The target is the peptidase C39 domain of the leukotoxin translocation ATP-binding protein LktB from Mannheimia haemolytica.

Target sequence: MEANHQRNDLGLVALTMLAQYHNISLNPEEIKHKFDLDGKGLSLTSWLLAAKSLALKAKHIKKEISRLHLVNLPALVWQDNGKHFLLVKVDTDNNRYLTYNLEQDAPQILSQDEFEACYQGQLILV

Starting nanobody, numbered sequentially along the chain: QVQLVESGGGMVQPGGSLRLSCAASGFTFSKSDMSWVRRAPGKGPEWVSTIIAFPNIIYYADSVKGRFTISRDNAKNTLYLQMNSLKPEDTALYYCARESPGSLGGSGYDYWGQGTQVTVSS

Co-folded model of the target and the binder:
Amino acid sequence: MEANHQRNDLGLVALTMLAQYHNISLNPEEIKHKFDLDGKGLSLTSWLLAAKSLALKAKHIKKEISRLHLVNLPALVWQDNGKHFLLVKVDTDNNRYLTYNLEQDAPQILSQDEFEACYQGQLILV
Amino acid sequence: QVQLVESGGGMVQPGGSLRLSCAASGFTFSKSDMSWVRRAPGKGPEWVSTIIAFPNIIYYADSVKGRFTISRDNAKNTLYLQMNSLKPEDTALYYCARESPGSLGGSGYDYWGQGTQVTVSS
């Protein structure tokens, strides 16, 4: 795994995982050096530029909860406070959301109420 | 079209081991969530284990935790179930199943195979 200092930028963590899923290796230190302009983690714009530099076709969208079952998953849920997570699966039969907590490096199954409480309506599709 | 073909079943004594395989074709295996499901004599289907394509997340039924290991080989389009410390209660027809995109472990499968029989007896 990467050095512990990079765990605080959940955008970079997500980019590394999604790149690997698409068979693209990256050097997190090079990405951070090139795109983390103020040392506070990747902004949305910088994340998209970093993805483009890796030939990852990423698209930022807004999507309401009721339509998330139509989205190609996994996707990055973008949070204004930097506490991004992955949406892995929408369980429509039981109104549950399989997420991946990037900070804890662990899966979570969220109820409808739990997901509504944190989801801000923004996704990055890759 | 979509095909799932299980193999590796057989008869073993309690405490023994078997490795089940499931050959997949007709879909993008590496992007699919896959499960093992079993049906014991006279009973309905019981979920055994699920492997999520990405991120690599694995779940087990409580009855098999620590004894069974699910794995996949995306290059060979093959799902596996390593079964150790087998018990008579593990006797069942074991199915490989693809999870529906809108379901999670035990709630829905859109394709499954014919199954492979596992019999654990003295």

All structures and effects on binding described here are a prediction model's estimates, plausible but not measured.

The first variant carries L104A in CDR3, where the leucine rests against target D91, L98 and I109. Predicted affinity decreases sharply, and the model finds no reliable pose. The leucine probably supplies a nonpolar anchor that alanine is too short to replace. The starting design remains the current lead.

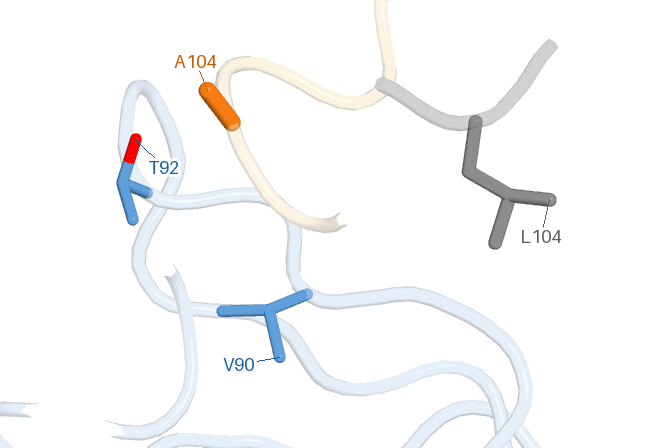
L104A near target V90 and T92, with the old binder overlaid on the new pose, the old side chain gray, the new one orange and target residues blue. Throughout, dashed lines are the polar contacts of just the one model drawn; only those that persist from model to model count as bonds in the text.

S100D/S103W replaces a serine that grazes target K89 and another whose backbone hydrogen-bonds to it. The variant comes out behind in the prediction. Binder W103 keeps the backbone bond and adds packing against target D93, so the contacts do not explain the loss.

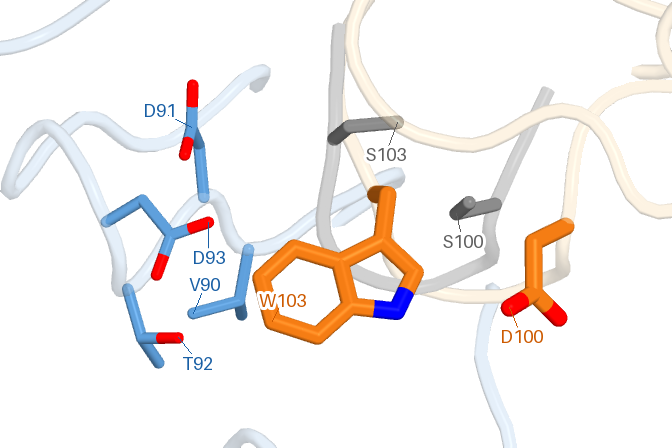
S100D/S103W with target V90, D91, T92 and D93.

F54V/S103R changes serine 103 together with a CDR2 phenylalanine nestled among target M17, L18, Y21 and P74. The modelled interface deteriorates severely. The pose shifts, leaving binder V54 against target Q20 and binder R103 without a lasting partner. Removing the ring from its hydrophobic patch is a likely cause, though the mutations are not separated.

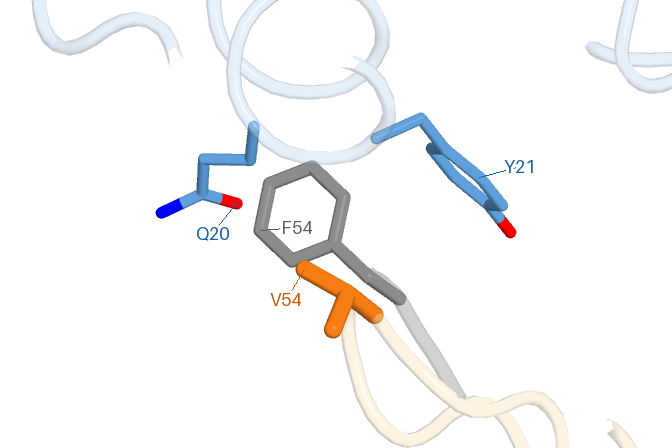
F54V with target Q20 and Y21, the old binder overlaid on the new pose.

In D33E/P101E, the CDR1 aspartate being replaced forms a salt bridge with target K89, while the proline brushes target K89 and V90. The predicted effect is strongly negative, and no dependable pose emerges. The longer acid may misplace its charge, or CDR3 may need a shape that glutamate at 101 disturbs.

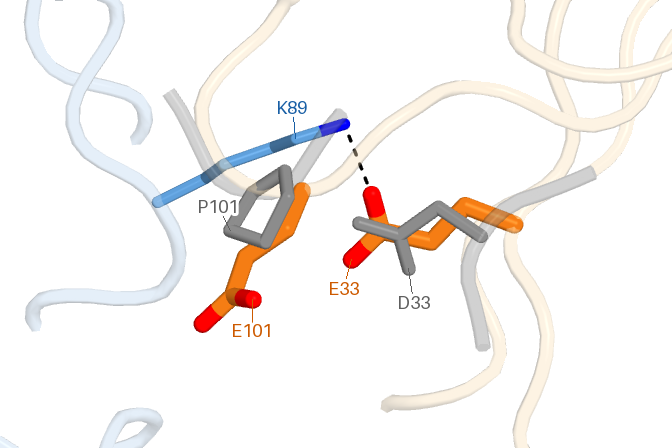
D33E/P101E with target K89.

G102S/S103Y alters neighbors whose backbones hydrogen-bond to target T92 and K89, respectively. Predicted affinity decreases. Binder Y103 retains the K89 bond and both packs against and hydrogen-bonds to target D93, but position 102 loses its bonds to T92. Glycine may permit a backbone approach that serine hinders.

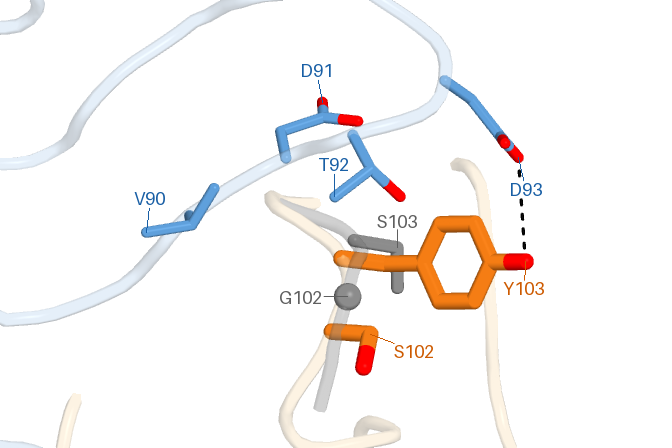
G102S/S103Y with target V90, D91, T92 and D93.

G105L adds a side chain to a CDR3 position with no persistent target contact. The modelled interface improves, and this variant becomes the current lead. The new leucine only skims target I109, but binder L104 gains a backbone hydrogen bond to target R96, and binder D33 now packs against target K89. The benefit may be indirect, arising from a less flexible loop.

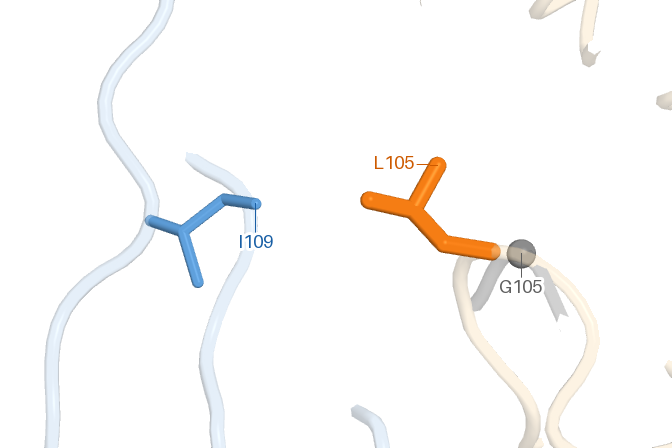
G105L with target I109.

F54M exchanges the ring that now contacts target M17, L18, Y21, P74 and L86 for a flexible thioether. The predicted effect is negative. Methionine reaches the same residues except L18, which suggests that the patch prefers a broad, rigid aromatic surface to a merely hydrophobic one.

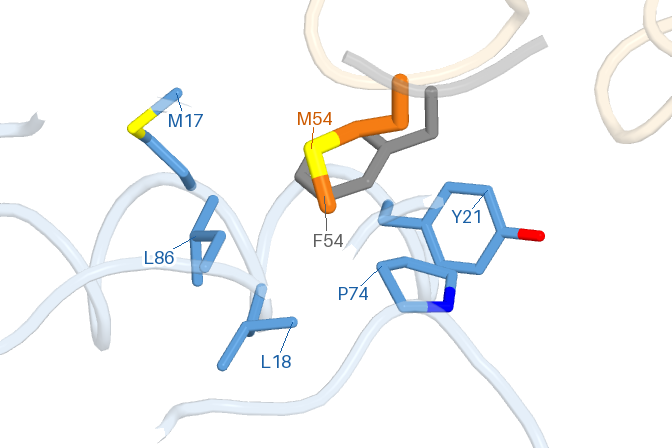
F54M with target M17, L18, Y21, P74 and L86.

D33Q/L105M neutralizes the aspartate paired with target K89 and replaces the leucine beside target I109. This variant falls far behind in the prediction. Binder Q33 still lies against K89 but forms no salt bridge, and although M105 settles onto I109, binder L104 loses its bond to target R96. The missing charge is the likeliest cause, though it is not tested alone.

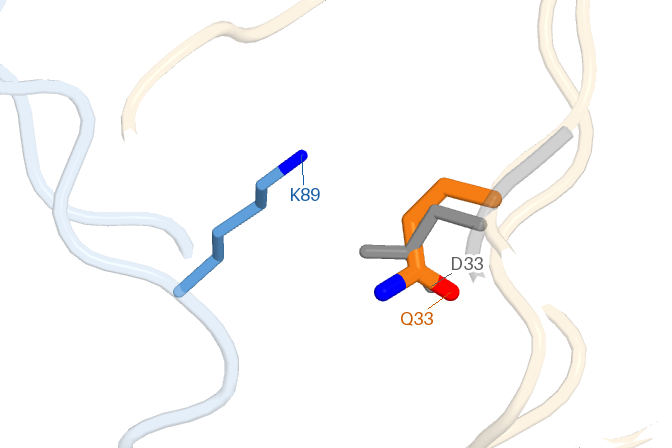
D33Q with target K89.

P55G/S100G/L104I changes a CDR2 proline lying on target M17, V88 and Y100, the serine near target K89, and the leucine on target D91, L98 and I109. Predicted affinity is essentially unchanged. Binder G55 loses steady contact and binder E99 loses its salt bridge to K89. However, binder G100 bonds to that lysine through its backbone, and I104 extends its packing to target K89, R96 and Y97. Gains and losses may cancel, and the mutations are not kept.

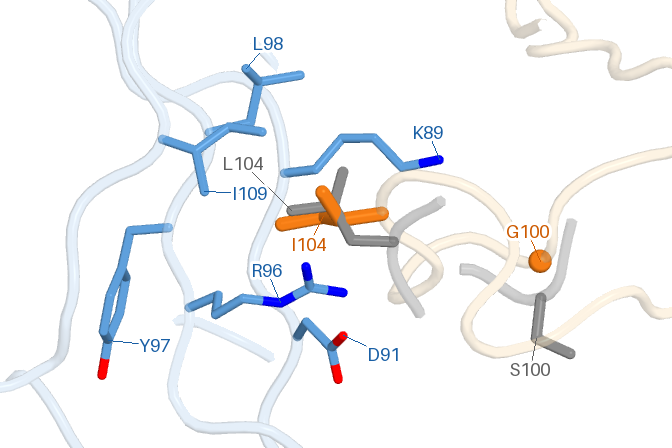
S100G/L104I with target K89, D91, R96, Y97, L98 and I109.

P55Y/L104Y puts tyrosines at the same proline and leucine sites. The modelled interface deteriorates greatly. In a shifted pose, binder Y55 meets target M17 and Q20, while Y104 moves to target L70 through L73. Its new hydrogen bonds there do not rescue the design, and one or both rings may be too bulky for the original arrangement.

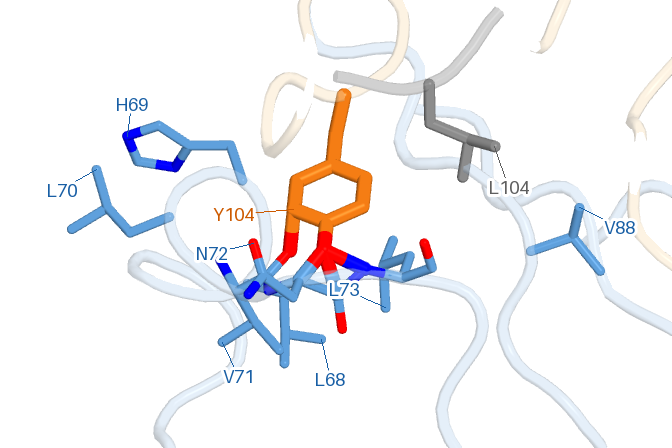
L104Y with target L68 through L73 and V88, the old binder overlaid on the new pose.

K31W replaces a CDR1 lysine that leans on target Y21. The predicted effect is neutral, so the current lead stays. Tryptophan rests on the same tyrosine and finds no further partner, suggesting that extra bulk here offers little.

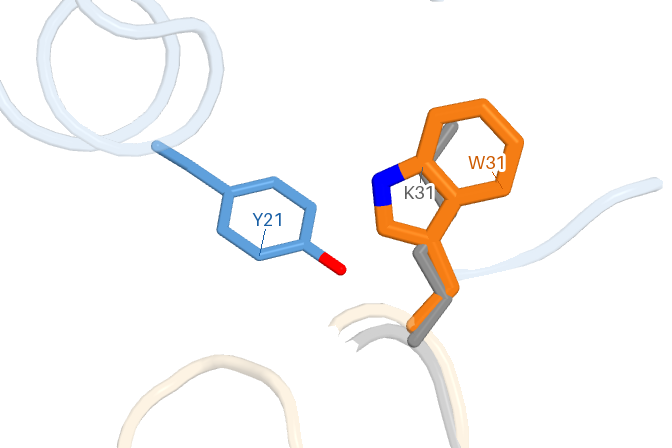
K31W with target Y21.

K31H/P55V/E99T changes that lysine, the proline on target M17, V88 and Y100, and the glutamate paired with target K89. The variant comes out ahead in the prediction and becomes the current lead. Binder H31 packs against target Y21 and hydrogen-bonds to its backbone, while binder F54 trades target L18 for V88. Binder V55 keeps only the Y100 contact, and T99 gives up the salt bridge. The histidine's bond may outweigh these losses, but no mutation can be credited individually.

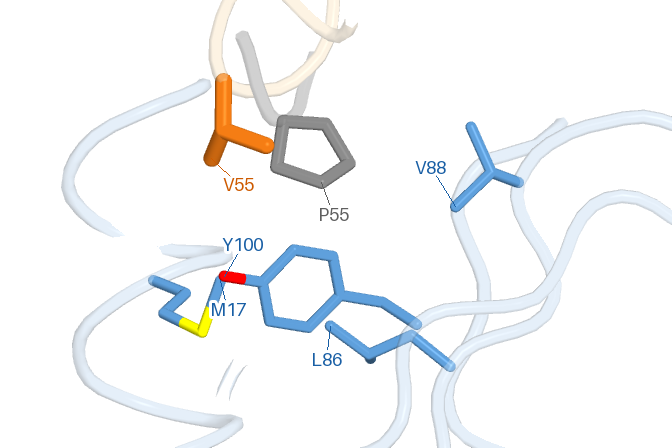
P55V with target M17, L86, V88 and Y100.

P101S/L105F alters peripheral residues, the proline lightly touching target K89 and V90 and the leucine target R96 and I109. It draws level in the prediction and is not carried forward. Both new side chains stay at the margin. Binder G102 loses its bonds to target T92, perhaps offset by binder D33 packing against K89 again.

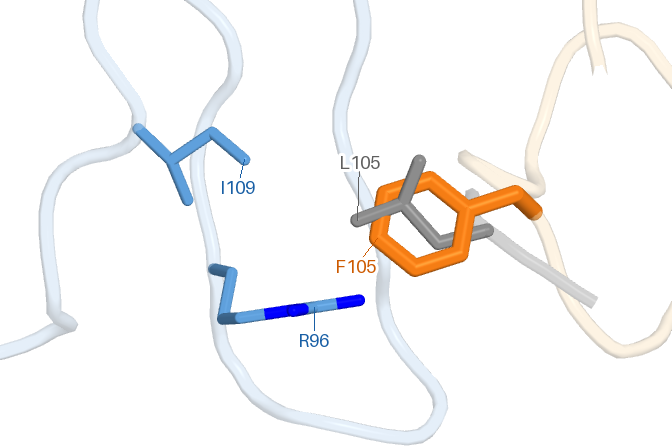
L105F with target R96 and I109.

V55R/T99E replaces the valine on target Y100 and restores glutamate where threonine scarcely reaches target K89. Predicted affinity increases, and both mutations are kept. Binder R55 packs against target M17 and Y100, hydrogen-bonds to Y100 and forms a salt bridge with target D105, while binder E99 recovers its bridge to K89. Arginine seems suited to a nonpolar surface with an acid at its edge, although either mutation could account for the gain.

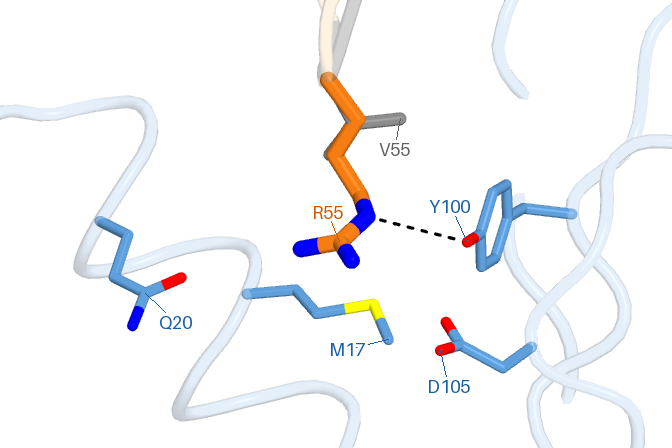
V55R with target M17, Q20, Y100 and D105.

This variant is the best overall. It differs from the start by K31H/P55R/G105L, comes out far ahead of it in the prediction, and has a confidently modelled interface.

Final sequence: QVQLVESGGGMVQPGGSLRLSCAASGFTFSHSDMSWVRRAPGKGPEWVSTIIAFRNIIYYADSVKGRFTISRDNAKNTLYLQMNSLKPEDTALYYCARESPGSLLGSGYDYWGQGTQVTVSS

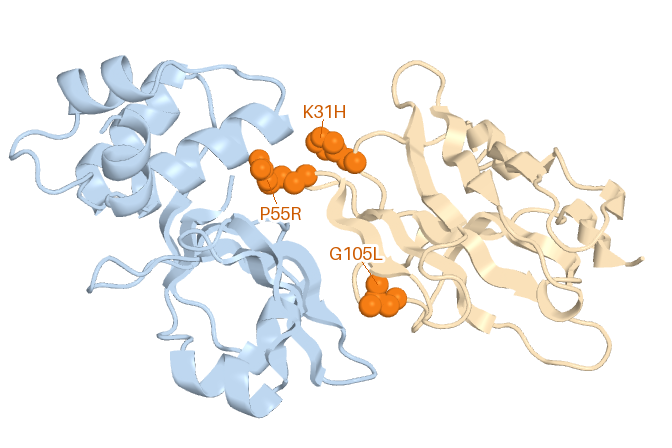
The final complex, with the target pale blue, the binder pale orange and the side chains of K31H/P55R/G105L as orange spheres.

The predictions favor a binder that combines hydrophobic anchors with charge pairing. Binder position 54 prefers phenylalanine for the patch around target M17, Y21 and P74. Position 104 suits a branched aliphatic side chain, leucine or possibly isoleucine, against target L98 and I109. Target K89 is best met by aspartate at binder position 33, while the glutamate at 99 appears more dispensable.

Around this core, the favored binder has histidine at 31 for the backbone of target Y21, arginine at 55 for target Y100 and D105, and leucine rather than glycine at 105. Its small G102 and S103 bond to the target through their backbones. The predictions argue against truncating binder L104 or removing the ring of F54. On the weaker evidence of combined mutations, they also disfavor replacing D33, placing bulky residues at 103, and introducing tyrosines at 55 and 104, even when new contacts appear.